A tryptophan on one of the target's strands marks this site, with leucine, isoleucine and phenylalanine side chains nearby. The target is a phage tail protein from Alphaproteobacteria, possibly a single domain of it, and the binder is a 78-residue miniprotein. All structures and binding effects described here are computed, and none has been measured.

Target sequence: MATGNQTKRLIIQLGDGGSPELFAHTCGANTFGITLTNNLGENTVLDCDDPLDLPATITRHLESQDTSVSISGMVTTEAWPTWRDWADDGSEKNIKMLIDEPAASNGGFWIMPAYLGSLELSKEGSGKVTFTGSISGSGRRVWTDAS

Starting binder: SLEVTIKYSPDMSEEELKEQFDKLLEGMRKAIENEDEDMIRMIPYIARLMDTPKSKKFLKEFFKRYEELVKEHEERNQ

Predicted structure:
């Protein structure tokens, strides 16, 4: 089904842990942030054939990577129990970042395990309650093309 | 470490959206400078998460500039 990018801008979905696993939107969420962090190591390499006459080179490699996500919006009756329970039990959940297009249009998704690092609730005066969840990914970012 | 961050909301103003794409381009320049091939490859996927009617012109300009930067990077590494 090729409806997602034009009618649904679902950046983050939470998995239910089932088999097969189902991923669902957070009702009331309207803002997300994504931070990708790569830590690189460096090595200085001398030329094996002529180390005295050629300048050294630097090679680089990925030492570690980190992914963090924030999601915020209005607290809703539909979404609150899931986020409350996740904040209380600290469990690992799979998250899904989806571009709902065919593979020929670069569609696909990342799925990775993640933890809720913090859940912030805020209310100004008599206004509505808002939430901000800070999610820390665990493991490697792996892209899967749409089928 | 190299860090690339974006923020997206459907209700963002055009100026806020432009800022996100400008940050992403700067992240691309830094990824090239540090020869971070993983980040170079990931950045276009992050940009497409901000593909909305409001952002279409910024996304088009972003990919034009992205392709120029990739071509320059490949020419240096021949």
């Amino acid at each position: 089904m090729a409806t997602g990018n034009q009618t649904k801008r679902l950046i983050i979905q939470l998995g239910d842990g089932g088999s097969p696993e189902l991923f669902a939107h957070t009702c009331g969420a309207n803002t997300f942030g994504i931070t990708l962090t790569n830590n690189l190591g460096e090595n200085t390499v001398l030329d094996c054939d002529d180390p005295l006459d050629l300048p050294a080179t630097i090679t680089r490699h990925l030492e570690s990577q980190d992914t963090s996500v924030s999601i915020s919006g209005m607290v809703t009756t539909e979404a609150w129990p899931t986020w409350r329970d996740w904040a209380d039990d600290g469990s690992e959940k799979n998250i899904k970042m989806l571009i709902d297009e065919p593979a020929a249009s670069n569609g696909g998704f990342w799925i990775m395990p993640a933890y809720l690092g913090s859940l912030e609730l805020s209310k100004e005066g008599s206004g509505k309650v808002t939430f901000t969840g800070s999610i820390s990914g665990s493991g490697r970012r792996v892209w899967t093309d749409a089928s | 470490s190299l860090e690339v961050t974006i923020k997206y909301s459907p209700d963002m103003s055009e100026e806020e959206l432009k800022e996100q794409f400008d940050k992403l381009l700067e992240g691309m320049r830094k990824a090239i400078e540090n020869e971070d091939e993983d980040m170079i490859r990931m950045i276009p996927y992050i940009a497409r998460l901000m593909d909305t009617p409001k952002s279409k012109k910024f996304l088009k300009e972003f990919f034009k500039r992205y392709e120029e930067l990739v071509k320059e990077h490949e020419e240096r590494n021949q």

The binder's first strand pairs through its backbone with target Phe32, Ile34, Leu36 and Asn38. Its second helix lies against the target's nonpolar side chains, including that tryptophan, Trp110. Each variant mutates the incumbent, the best binder so far, and is compared with it.

The first variant, D36Y with Y45F, is predicted to bind more tightly. In the second helix, Tyr45 touched target Trp110 and Trp143; Phe45 keeps both and adds Leu10, Leu98 and Ile99. Losing the hydroxyl plausibly lets the ring settle into these greasy surroundings. In the preceding loop, Tyr36 rests against target Asn38 without the hydrogen bond that Asp36 made. Neither mutation can take sole credit, and both enter the new incumbent.

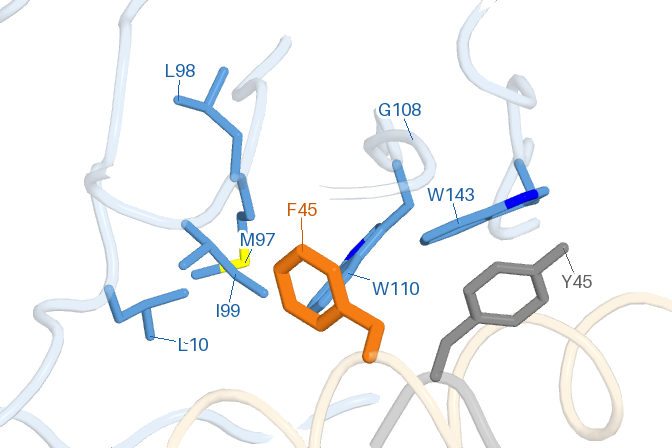
Y45F among target Leu10, Leu98, Ile99, Trp110 and Trp143, with the old side chain gray, the new one orange and target residues blue. Only one of the repeated predictions is pictured each time, with dashes for its possible hydrogen bonds; only those that persist from model to model count as bonds in the text.

E3K with Y36T leaves predicted binding about the same. Lys3 lies against target Thr35 as Glu3 did, suggesting that this strand position tolerates either charge. The smaller Thr36 only grazes target Asn38, while binder Asn34 picks up target Leu40, perhaps in compensation. The incumbent stays.

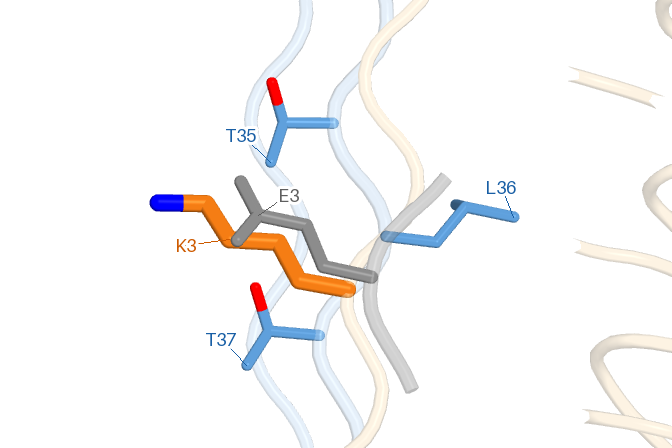
E3K beside target Thr35, Leu36 and Thr37.

Together, S1M, V4I, Y8N and R48K are expected to hurt badly. No reliable complex emerges, so only the old contacts offer clues. Tyr8 lay against target Phe32, which a small polar asparagine would cover poorly. Arg48 formed a salt bridge with target Glu101 and hydrogen bonds to the backbone of Ser105 and Asn106, a network that lysine may struggle to reproduce.

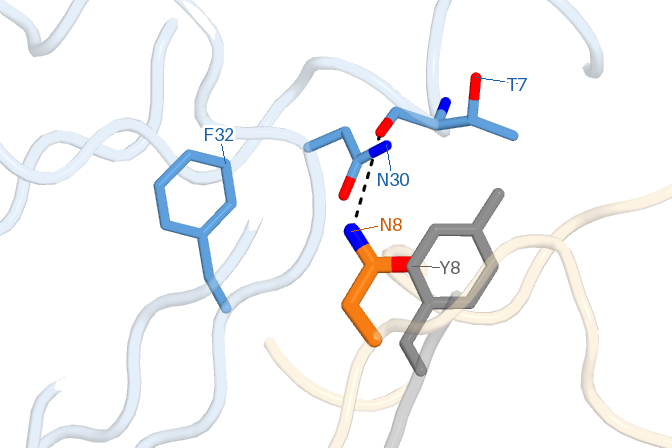
Y8N near target Thr7, Asn30 and Phe32.

A variant carrying E3Q, R41Q, R48A and L49K is predicted to bind far more weakly, and its placement is uncertain. Leu49 nestled against target Leu10, Phe32 and Ile99, where a lysine's charge would probably be costly. Ala48 cannot reach for target Glu101, and Gln41 replaces an arginine that leaned on target Trp143. Any of these could contribute.

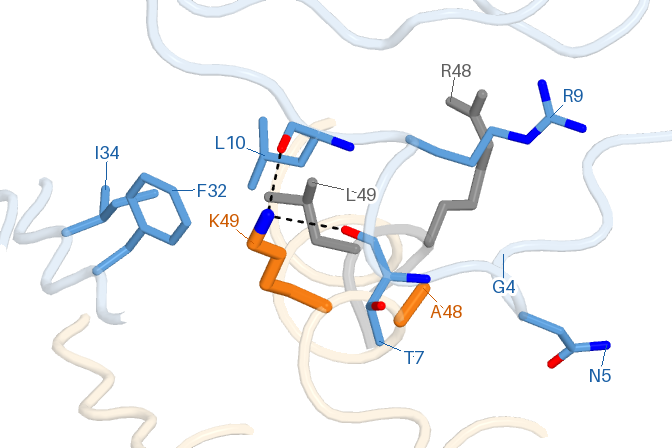
L49K and R48A, shown with target residues including Thr7, Leu10, Phe32 and Ile34.

Pairing Y36L with M50E is expected to hurt severely. The model cannot place this binder with confidence. Tyr36 had covered target Asn38, whereas Met50 only brushed target Phe32. A glutamate near that aromatic ring may be unfavorable, but its effect cannot be separated from the loop mutation.

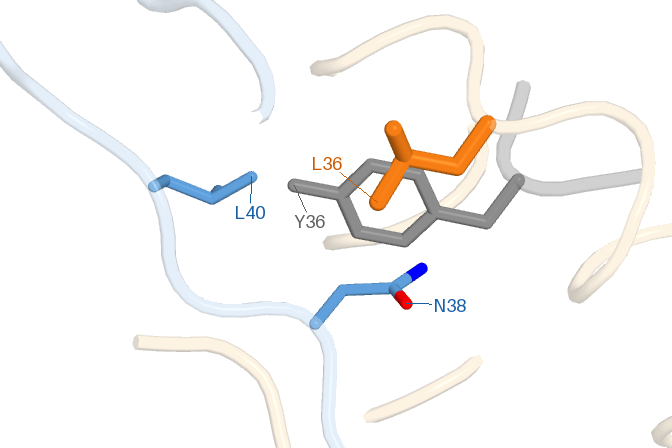
Y36L beside target Asn38 and Leu40.

With E3Q and F45M, the binder is predicted to bind much more weakly. Gln3 keeps target Thr35 and adds a hydrogen bond to Thr37. Met45, however, retains only target Ile99 and Trp143, giving up Leu10, Leu98 and Trp110, and binder Arg48 loses its salt bridge to target Glu101. The likeliest reading is that a flexible chain fills this hydrophobic patch less well than a flat ring.

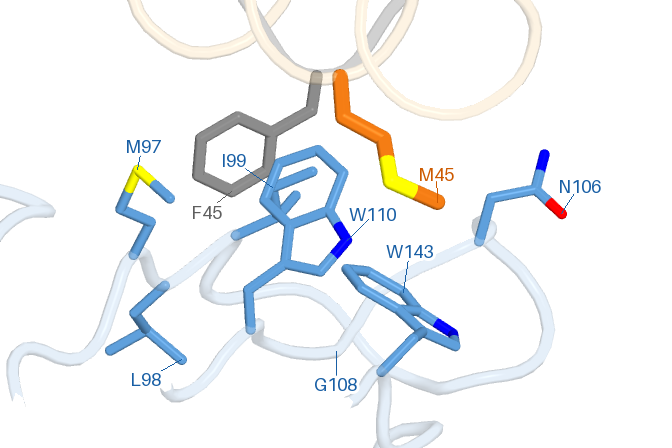
F45M among target Leu98, Ile99, Trp110 and Trp143.

T5W and S9N are together expected to hurt greatly, and no trustworthy pose results. Thr5 hydrogen-bonded to target Thr35, and Ser9, just past the strand, touched target Thr31. Threonine suits a strand and offers a short polar link, which a bulky indole is unlikely to preserve.

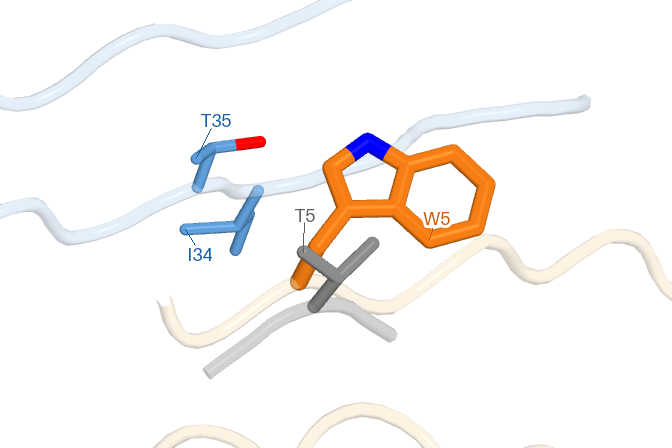
T5W next to target Ile34 and Thr35.

Predicted binding hardly changes with L2G and P53K. Gly2 keeps the backbone hydrogen bond that Leu2 made to target Asn38, an interaction that needs no side chain. Lys53, in a loop position with no steady contact before, just reaches target Gly4. Neither mutation is carried forward.

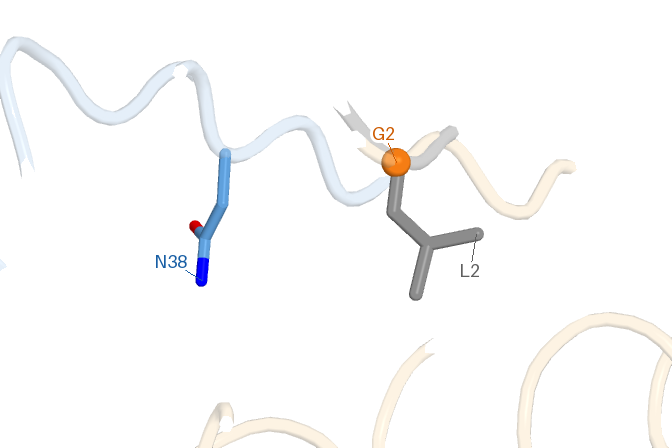
L2G opposite target Asn38.

The combination of V4I and Y36D is predicted to bind far more weakly, with no dependable binding arrangement. Val4 paired with target Leu36 through the backbone, which isoleucine could also do in principle. Asp36 removes the ring that lay on target Asn38. These contacts alone do not explain so large a loss.

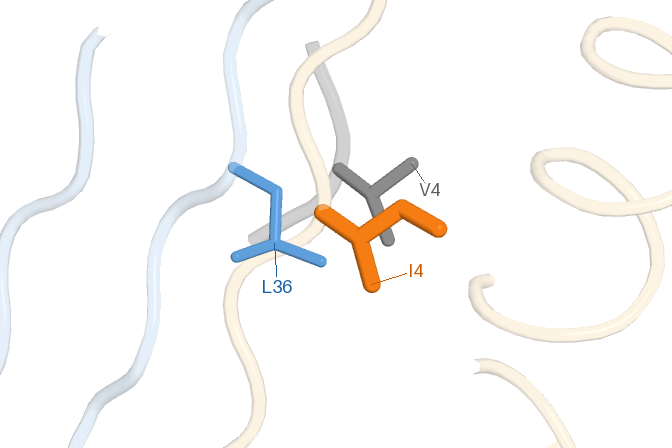
V4I near target Leu36, with the variant laid onto the earlier design's pose.

Introducing K7F, S13T, P44S and L59I is expected to help. Lys7 only skimmed target Phe32 and Gly33, whereas Phe7 settles onto Gly33. Glycine has no side chain, so it may leave a flat opening that suits an aromatic ring. The other mutated positions make no steady target contact before or after, though they could influence the fold. Elsewhere, binder Arg41 gains target Trp110 and binder Thr52 gains target Thr7. All four mutations pass into the new incumbent.

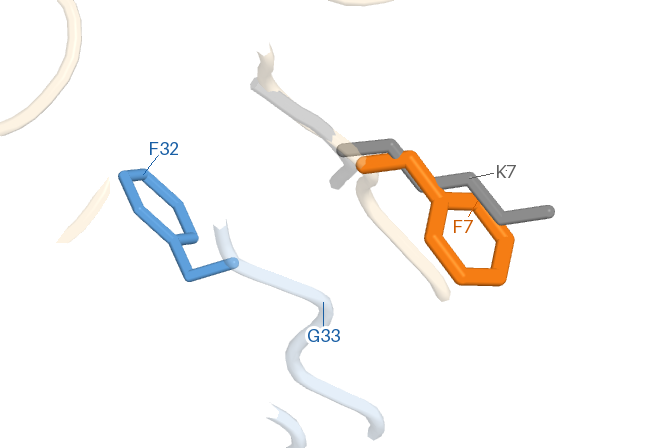
K7F beside target Phe32 and Gly33.

Y8R with F45S is predicted to bind much more weakly, and the complex is no longer modelled with confidence. Tyr8 rested on target Thr7 and Phe32, while Phe45 filled the patch beside target Trp110. Exchanging these rings for a charged chain and a small hydroxyl group probably strips away much nonpolar packing.

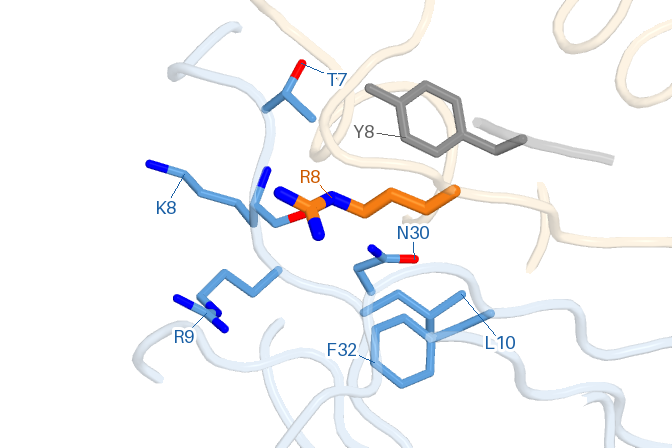
Y8R among target Thr7, Arg9, Leu10, Asn30 and Phe32.

Restoring two starting residues through Y36D and I59L is expected to hurt substantially. Asp36 regains its hydrogen bond to target Asn38 but loses the contact that Tyr36 has with Leu40 in this incumbent. Position 59, in the third helix, stays clear of the target. Suspicion therefore falls mainly on Asp36, whose charge may sit poorly among the binder's neighboring acidic residues. An added hydrogen bond does not guarantee a better prediction.

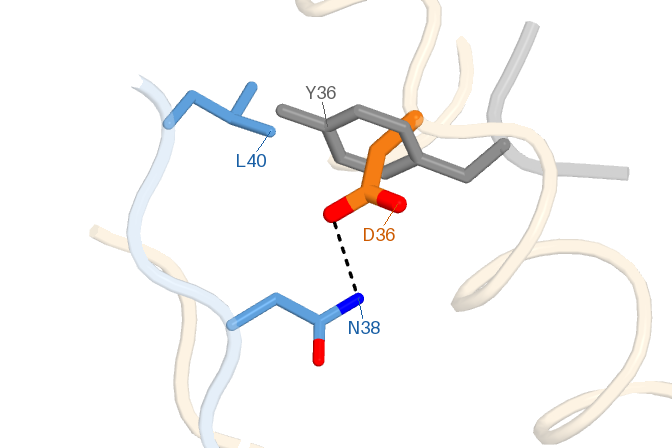
Y36D beside target Asn38 and Leu40.

Far weaker binding is predicted for V4Y, Y8F, Y36R and I43L, which yield no convincing pose. Tyr4 adds bulk where the strand pairs with target Leu36, and Arg36 brings charge beside target Asn38 and Leu40. Phe8 retains a ring for target Phe32, and Ile43 had only slight contact with target Leu36. The cause remains unresolved.

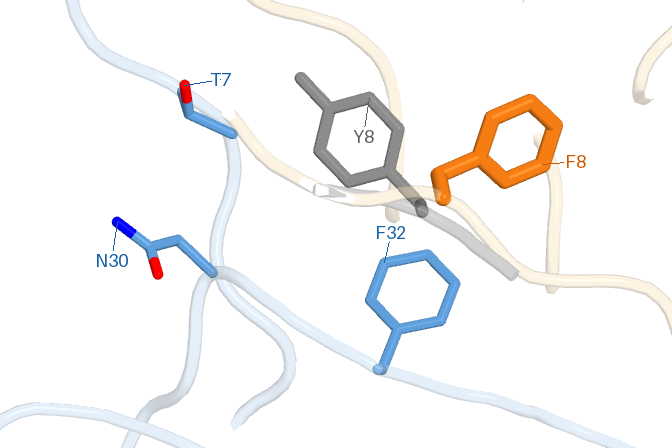
Y8F near target Thr7, Asn30 and Phe32, with the variant laid onto the earlier design's pose.

The set S9E, P10D, D38F and R48L is expected to hurt considerably. Several contacts appear: Glu9 meets target Thr31, Asp10 adds a backbone hydrogen bond to target Asn30, and Phe38 touches target Gln65, Trp110 and Arg141. Yet Phe38 forfeits the salt bridge from Asp38 to target Arg141. Leu48 keeps target Ile99 but loses the bridge to Glu101 and the hydrogen bond to Ser105. The new contacts apparently cannot replace these charge pairs.

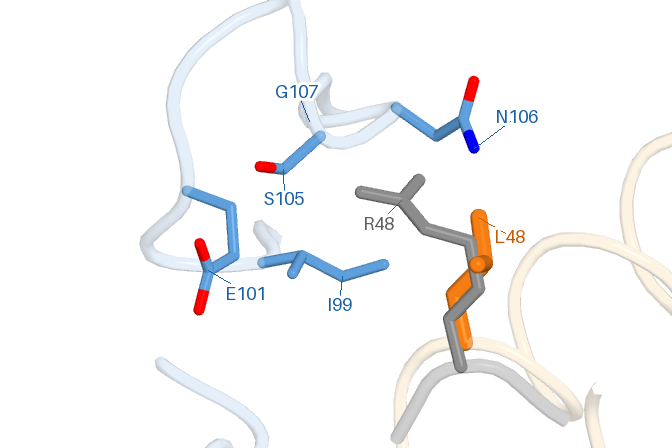
R48L near target Ile99, Glu101, Ser105 and Asn106.

A binder with T5Y and I43L is predicted to bind far more weakly and cannot be reliably positioned. As with tryptophan earlier, a large ring replaces the threonine that hydrogen-bonded to target Thr35. Leu43 alters a helix position that scarcely reached target Leu36. Both mutations could matter, since neither is tested alone.

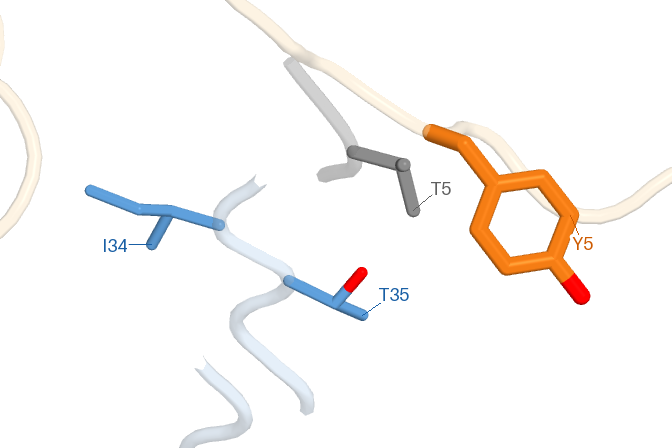
T5Y next to target Ile34 and Thr35, with the variant laid onto the earlier design's pose.

P10F with I46T is expected to hurt sharply, leaving the binding geometry uncertain. Pro10 sat against target Asn30 and may have stiffened the loop after the strand. Ile46 lay against target Ile34, a nonpolar partner that the smaller, polar threonine probably suits less well.

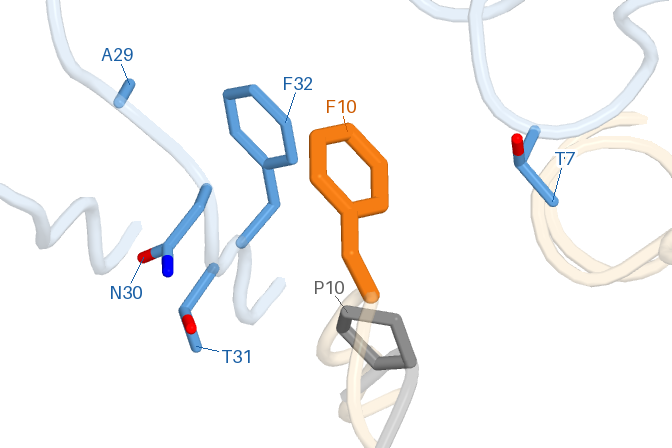
P10F near target Thr7, Asn30, Thr31 and Phe32.

The best design overall is thus the incumbent carrying K7F, S13T, D36Y, P44S, Y45F and L59I. It is predicted to bind far more tightly than the starting binder, and its interface is modelled with confidence.

Final binder: SLEVTIFYSPDMTEEELKEQFDKLLEGMRKAIENEYEDMIRMISFIARLMDTPKSKKFIKEFFKRYEELVKEHEERNQ

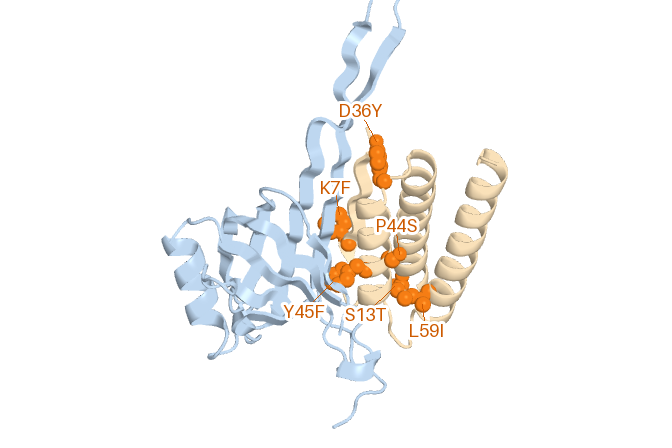
The final complex, with the target pale blue, the binder pale orange and side chains that differ from the start as orange spheres.

The predictions favor a binder whose strand pairs with the target from Phe32 to Asn38, with a small hydrogen-bonding residue at position 5 facing target Thr35 and aromatic rings at positions 7 and 8 over target Gly33 and Phe32. On the helix, they favor Phe45 against target Leu10, Leu98, Ile99, Trp110 and Trp143, supported by nonpolar Met39, Met42, Ile46 and Leu49. Around that core, binder Asp38 pairs with target Arg141 and binder Arg48 with target Glu101. Loop position 36 is favored as tyrosine, with threonine apparently tolerated, and positions 2, 3 and 53 seem permissive. Because mutations always come in groups, the warnings are inferences: avoid aspartate at 36, bulky rings at 5, loss of the ring at 45, polar residues in the hydrophobic core, and trading the salt bridges for extra packing.